A protein surface that mixes greasy and charged side chains poses a double problem: a binder must cover the hydrophobic patches without stranding the neighboring charges away from water or a partner. The largely helical site considered here, on the Immunity protein 30 domain-containing protein of Lactococcus hodotermopsidis, is such a surface. The binder was a nanobody of 114 residues, with three variable loops, CDR1 to CDR3, carried on a framework.

Target sequence: MVSNMGKLLEEIKHSLENERDFNKTVNILKPLDEEVLREALICLAIDSQNMNYYFLILQLIQENETWTHHLTASRLLSVSLVSFEGAENIALNHLRRAIELDNDNVELKL

Starting nanobody: QVQLQESGGGLVQAGGSLRLSCAASGSNFSNDDWGWYRQAPGKQREFVAISLPRGSAEAGSVKGRFTISRDNAKNTVYLQMNSLEPEDTAVYYCNVHKGPGQYWGQGTQVTVSA

Co-folded model of the target and the binder:
């Protein structure tokens, strides 16, 4: 349970930006529930405009490709990092892949 | 059909305050991401604030002045804008992300006079 999102954000930011330890940061992220992971990355990328937050979710996808990780990647590009050239097209590709991996969501048309 | 309706925009003097609202119909968004964006003439749309189920964030240019909040019972998100500056003049849009879906309102004009 994350009792303090702010404390988690500081830990991730310190590992990635101050210590510059990408692999340690990936290991901090792996045990997080997807909702917590998504919210943390969105907030941190908004504050920093640092593409490494996108590369973190790409690494998680490479290690365990899930529809939820792809949805997180899409949101990160379309919300936090939308000003980067190509972000919208890449976000759409992640969204398409997420839909392919989770046919149940594609079939809900309410 | 999902529809988002912004309200609360208008003309205000620098240093003043406004509160924007965005009410959704057609679906419940209690567990979803709500956002505010703005676009000044001739500029790209810019992120302003996001409300996530477990937290929120504001763009650095508005942090400390703008606060996003939500009322899940009313299916509504708010943007409290304090200490407004002329540079905040823009059309403000709300949006919501639900699963693969993204929905946008039509926008509300905010004009801040010196």
């Amino acid at each position: 349970m994350v009792s303090n999102m702010g404390k988690l954000l500081e830990e991730i930011k310190h590992s990635l930006e101050n210590e510059r330890d990408f692999n340690k940061t990936v290991n901090i992220l792996k045990p997080l529930d997807e909702e917590v992971l998504r919210e943390a990355l969105i907030c941190l990328a908004i504050d920093s405009q640092n593409m490494n937050y996108y590369f973190l979710i790409l690494q998680l996808i490479q290690e365990n490709e899930t529809w939820t990780h792809h949805l997180t990647a899409s949101r990160l590009l379309s919300v936090s990092l939308v000003s980067f050239e190509g972000a919208e097209n890449i976000a759409l590709n992640h969204l398409r892949r997420a839909i392919e991996l989770d046919n149940d969501n594609v079939e809900l048309k309410l | 059909q999902v529809q988002l309706q912004e309200s609360g925009g208008g003309l205000v003097q620098a240093g003043g305050s406004l509160r924007l609202s965005c009410a959704a119909s057609g679906s419940n968004f209690s567990n979803d991401d709500w956002g505010w964006y703005r676009q000044a003439p001739g500029k790209q749309r810019e992120f302003v604030a996001i409300s996530l189920p477990r937290g929120s964030a504001e763009a650095g240019s508005v942090k400390g002045r703008f606060t996003i909040s939500r009322d899940n019972a009313k299916n509504t998100v708010y943007l409290q804008m304090n200490s407004l500056e002329p540079e905040d003049t823009a059309v403000y849009y709300c949006n919501v992300h639900k699963g693969p879906g993204q929905y946008w309102g039509q926008g509300t004009q905010v004009t801040v006079s010196a």

All structures and binding outcomes described here were predicted by computation, not measured. Numbering runs sequentially along each chain and follows no antibody scheme. Each candidate was built from and compared with the current lead, initially the starting nanobody.

## Candidate 1: L52→W

By the model's reckoning, L52→W in CDR2 gave a weaker binder than the starting design. Tryptophan is much bulkier than leucine, but neither design could be placed reliably on the target, so no particular clash could be blamed.

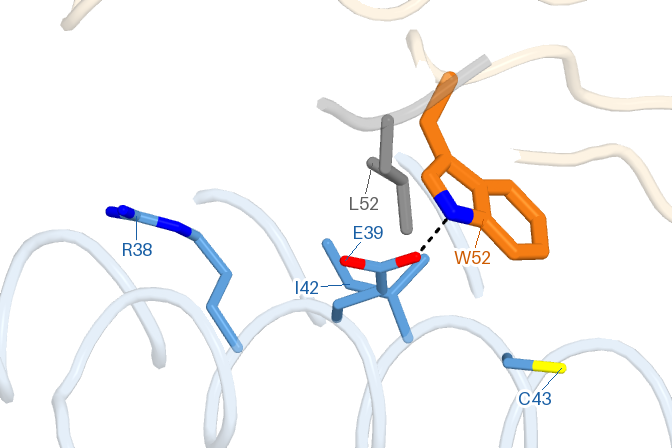
The L52→W replacement, with the old side chain in gray, the new one in orange, and target residues R38, E39, I42 and C43 in blue. Throughout, dashed lines are the polar contacts of just the one model drawn; the text follows the consensus of the predictions, so the two can differ.

## Candidate 2: D33→E/G99→P

With D33→E/G99→P, the nanobody was expected to grip the target more loosely than the current lead. One replacement lengthened an acidic side chain in CDR1, and the other stiffened CDR3. The binding geometry remained uncertain, and their effects could not be separated.

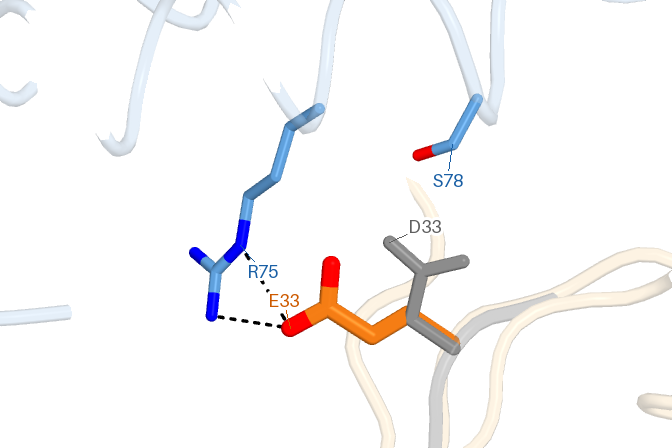
D33→E near target R75 and S78, with the old binder laid onto the new pose.

## Candidate 3: I50→P

Predicted engagement of the target waned with I50→P in CDR2. Proline removes a backbone hydrogen-bond donor and may have distorted the base of the loop, although there was no dependable complex to support that inference.

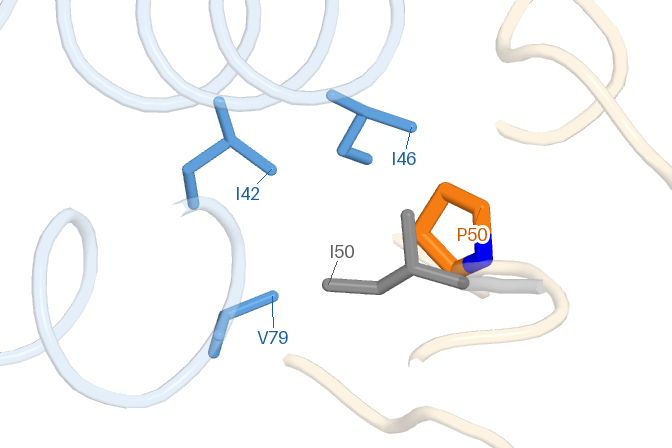
I50→P beside target I42, I46 and V79.

## Candidate 4: H97→Y

H97→Y in CDR3 probably impaired binding, according to the calculation. It introduced a larger ring tipped with a hydroxyl, but no trustworthy contacts emerged to explain the decline. The starting design remained the current lead.

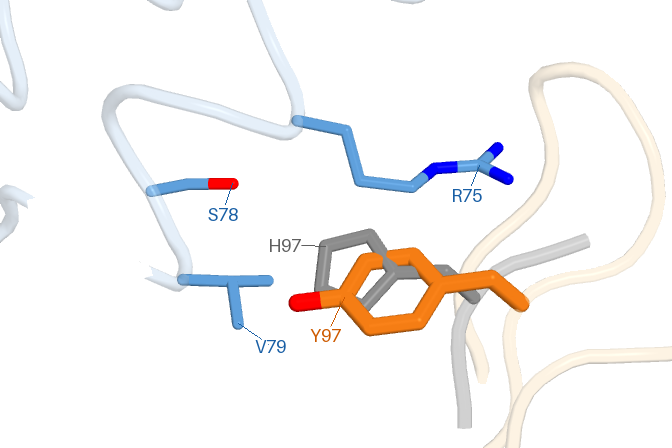
H97→Y with target R75, S78 and V79.

## Candidate 5: P100→V

The model rated the P100→V variant a stronger binder than the current lead. For the first time the nanobody took up a well-defined position, with V100 in CDR3 resting against target L95 and I99. Valine's branched hydrocarbon suits those aliphatic partners, and removing proline may also have let the loop settle. This candidate became the current lead.

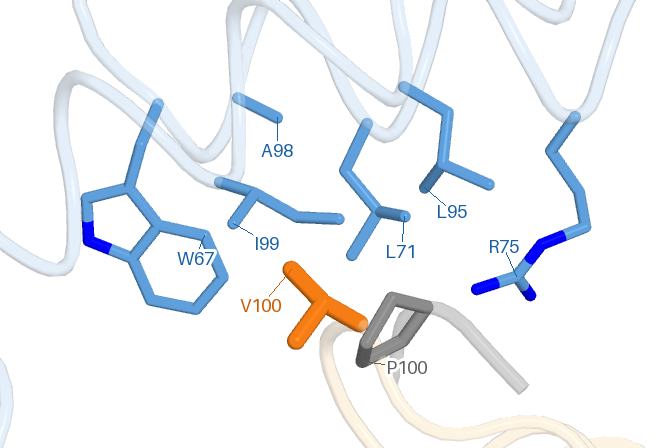
P100→V among target W67, L71, R75, L95, A98 and I99.

## Candidate 6: E58→P/G99→R

Once E58→P/G99→R was made, the predicted grip became far looser. In the current lead, E58 in CDR2 only grazed target I46, while G99 in CDR3 made a backbone hydrogen bond to target R75. The variant had no reliable placement. Arginine might have been repelled by R75, or proline might have bent CDR2, but neither was tested alone.

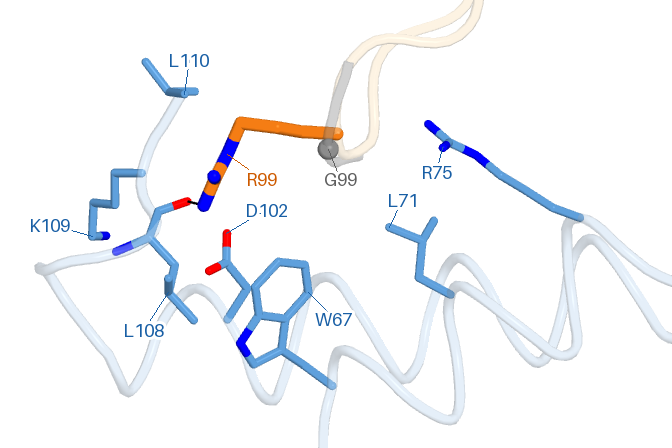
G99→R with nearby target residues, including L71, R75, D102 and L108.

## Candidate 7: R54→L

Modelled engagement weakened with R54→L in CDR2. The arginine had lain against target M5, V36 and E39, making both a salt bridge and a backbone hydrogen bond to E39. With leucine, the complex became uncertain, suggesting that hydrophobic bulk could not substitute for this combination of packing and charge.

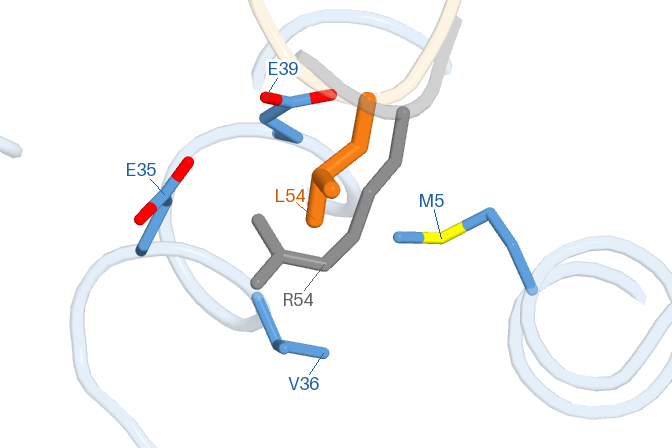
R54→L alongside target M5, E35, V36 and E39.

## Candidate 8: R54→K

R54→K was predicted to impair binding severely. Lysine kept the positive charge that had paired with target E39, yet the nanobody no longer had a clear binding position. Charge alone was apparently insufficient: arginine's flat guanidinium group reaches farther and offers more hydrogen-bond donors than lysine's amine.

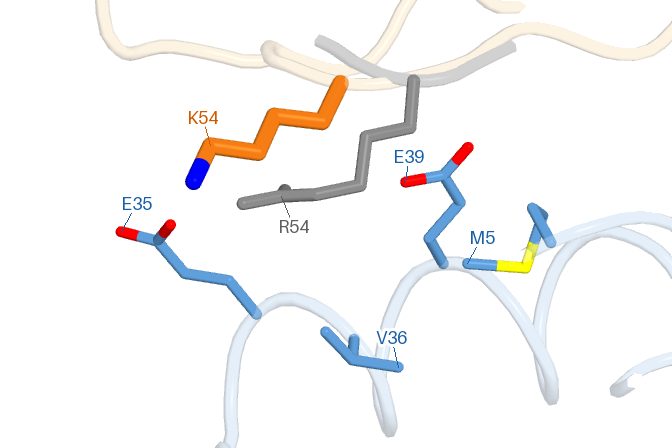
R54→K alongside target M5, E35, V36 and E39.

## Candidate 9: D33→Q

By the model's estimate, D33→Q in CDR1 produced a weaker binder than the current lead. The aspartate had formed a salt bridge with target R75, which neutral glutamine cannot reproduce. Losing that pairing was a plausible cause, although the variant's own contacts could not be established.

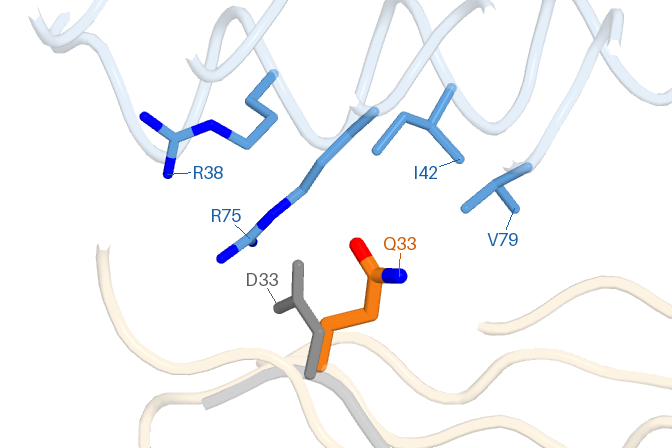
D33→Q near target R38, I42, R75 and V79.

## Candidate 10: L52→G

After L52→G, the nanobody was expected to hold the target far more loosely. This CDR2 leucine had nestled against target E39 and I42, and without it no convincing complex formed. Glycine likely left a gap there and may also have made the loop too flexible.

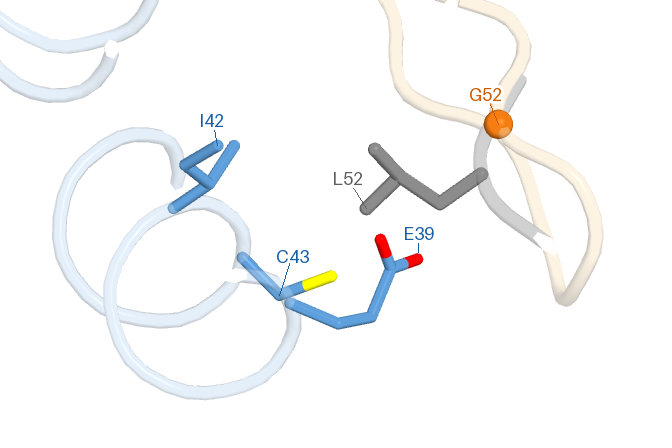
L52→G beside target E39, I42 and C43.

## Candidate 11: R54→Q

Computed engagement fell sharply with R54→Q. Glutamine can form hydrogen bonds but cannot replace the salt bridge to target E39, and the nanobody's placement again became doubtful. Hydrophobic, cationic and neutral polar substitutes had now all fallen short, implying that this CDR2 position depended on arginine's shape and charge together.

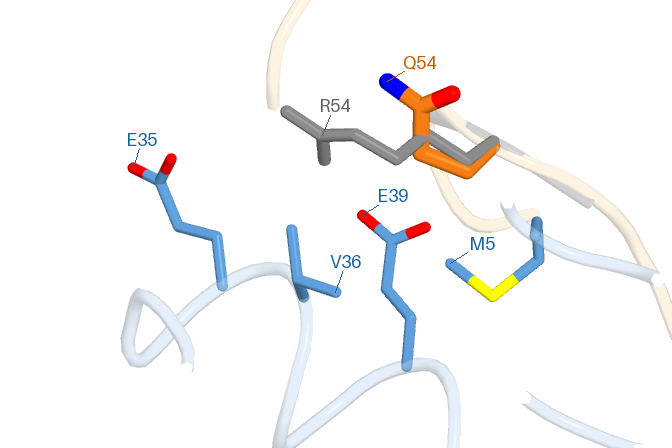
R54→Q near target M5, E35, V36 and E39, with the variant laid onto the earlier design's pose.

## Candidate 12: G55→L

G55→L in CDR2 was predicted to improve binding greatly. Glycine had merely brushed target E39, whereas leucine packed against target M5, L9, E39 and C43 and made a backbone hydrogen bond to E39. Elsewhere, framework R45 gained a salt bridge with target E88. The new side chain probably buried a largely hydrophobic patch that glycine had left uncovered. It joined V100 in the current lead.

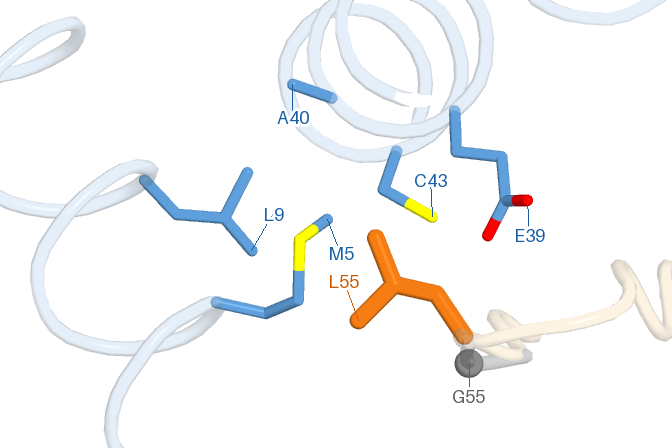
G55→L among target M5, L9, E39, A40 and C43.

## Candidate 13: I50→V/V100→W

The model judged the I50→V/V100→W variant a far weaker binder than the current lead. In CDR2, position 50 kept its contact with target V79 but exchanged I42 for I46. In CDR3, tryptophan retained target L95 and I99 and also reached W67, A98 and D102. The bridge from binder R45 to target E88 disappeared.

Touching more residues therefore did not guarantee a better fit. The large ring may have displaced the nanobody, but either replacement could have been responsible.

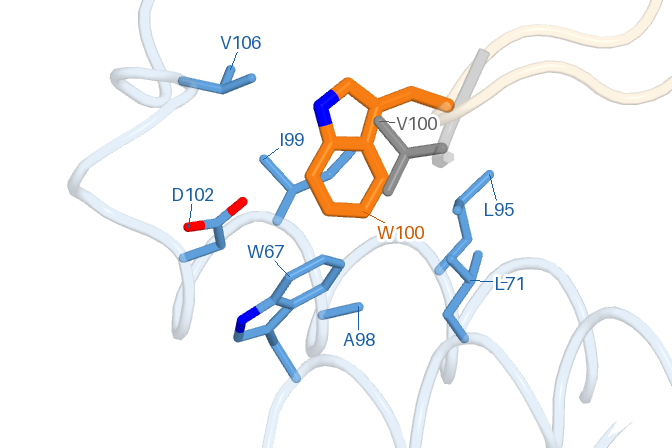
V100→W with surrounding target residues, including W67, L95, A98, I99 and D102.

## Candidate 14: L52→M

With L52→M in CDR2, the nanobody was expected to grip more tightly than the current lead. Methionine touched the same target residues as leucine, E39 and I42. Binder R54 picked up contact with target V36, while binder I50 lost its packing against I42 and V79, and binder R45 lost its bridge to E88.

These exchanges did not clearly explain the gain. Perhaps a flexible, unbranched chain fitted a space that glycine left empty and tryptophan crowded. M52 was carried forward.

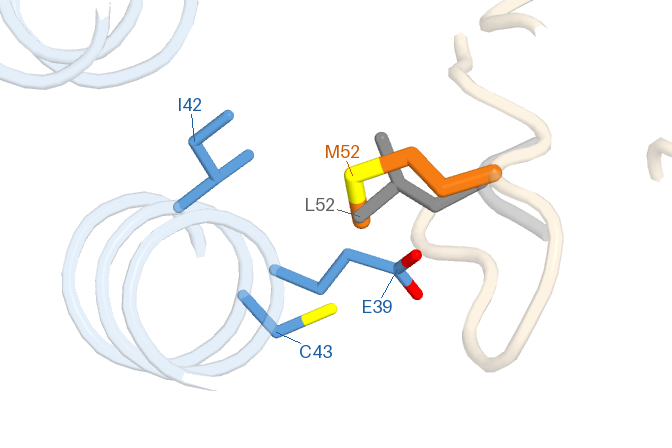
L52→M beside target E39, I42 and C43.

## Candidate 15: A57→L

Predicted engagement dropped steeply with A57→L in CDR2. Alanine had sat against target I46, and leucine kept that contact while adding target C43. Nothing in these contacts accounted for the loss, though the space may have been too shallow to take a larger side chain without strain.

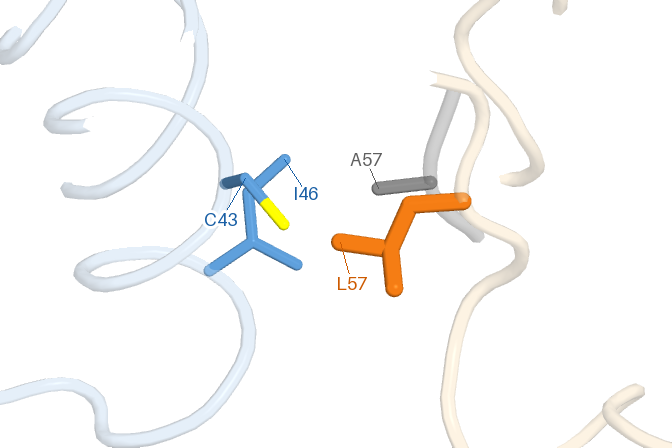
A57→L next to target C43 and I46.

## Candidate 16: P53→V

P53→V in CDR2 probably made little difference to binding, as computed. Proline had scarcely reached target E39, while valine made a backbone hydrogen bond to it. The benefit may have been offset by the loss of proline's rigidity or the cost of displacing water. The current lead kept P53.

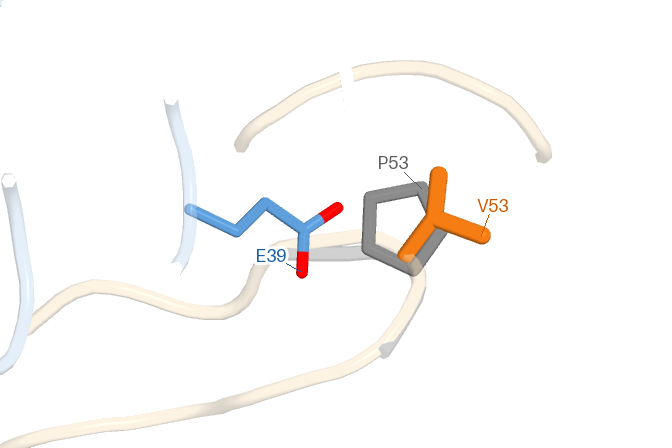
P53→V next to target E39.

## Candidate 17: P53→T/H97→F

By the model's reckoning, P53→T/H97→F gave a stronger binder than the current lead. In CDR2, threonine turned a glancing contact with target E39 into a backbone hydrogen bond. In CDR3, phenylalanine gave up histidine's hydrogen bond to target R75 but still lay against it, extending the packing to S78 and V79. Binder Y37 also gained a hydrogen bond to the backbone of target S78, binder I50 regained target V79, and binder R54 added a salt bridge with target E35.

Valine at position 53 had made the same kind of bond without benefit, and tyrosine at 97 had fared worse than histidine in the starting design. Threonine's hydroxyl, phenylalanine's lack of one, or the changed background could each have mattered, so the credit belonged to the pair. Both were kept.

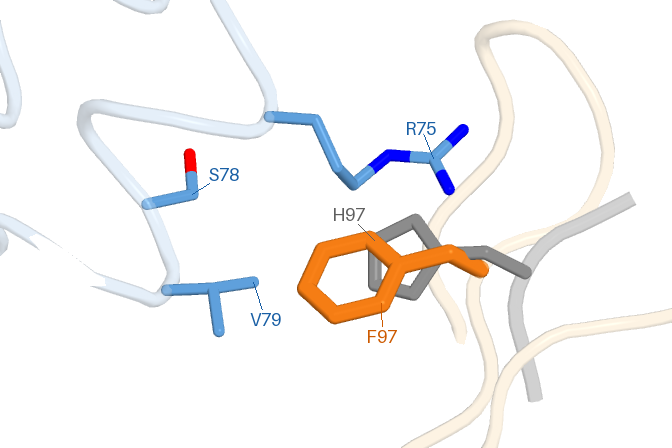
H97→F with target R75, S78 and V79.

## The final design and what the target favors

Candidate 17 was the best overall, carrying L52→M/P53→T/G55→L/H97→F/P100→V. It was predicted to bind far better than the starting nanobody, through a confidently modelled interface.

Final nanobody: QVQLQESGGGLVQAGGSLRLSCAASGSNFSNDDWGWYRQAPGKQREFVAISMTRLSAEAGSVKGRFTISRDNAKNTVYLQMNSLEPEDTAVYYCNVFKGVGQYWGQGTQVTVSA

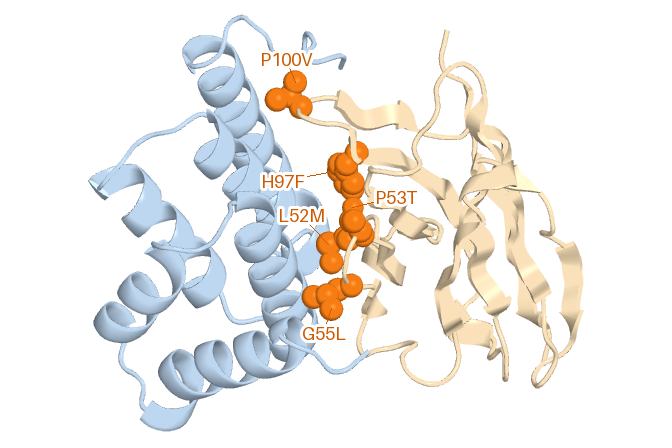
The whole final complex, with the target in pale blue, the binder in pale orange, and side chains that differ from the start as orange spheres.

The predictions favored a CDR2 that surrounded target E39 with polar partners while covering the hydrophobic surface beside it. That meant arginine at binder position 54 to bridge E35 and E39, backbone hydrogen bonds from positions 53 to 55, methionine at 52 against I42, and leucine at 55 over M5, L9 and C43. A small alanine at 57 suited target I46.

Around target R75, they favored the binder's acidic D33, even though it lay near the like-charged target E39, together with the ring of F97 and the backbone of G99. A compact valine at binder position 100 covered target L95 and I99. Binder I50 and framework F47 met target V79, while framework Y37 and K63 paired with target S78 and D47, respectively, although no framework replacements were tried.

The predictions argued against replacing binder R54, even with lysine, neutralizing D33, putting proline at 50, using glycine or tryptophan at 52, or enlarging 57 to leucine. Proline or arginine at 99 and tryptophan at 100 were also suspect, but appeared only in paired replacements. Overall, they favored preserving the charge pairs at target E39 and R75 and adding hydrophobic bulk only where there was room for it.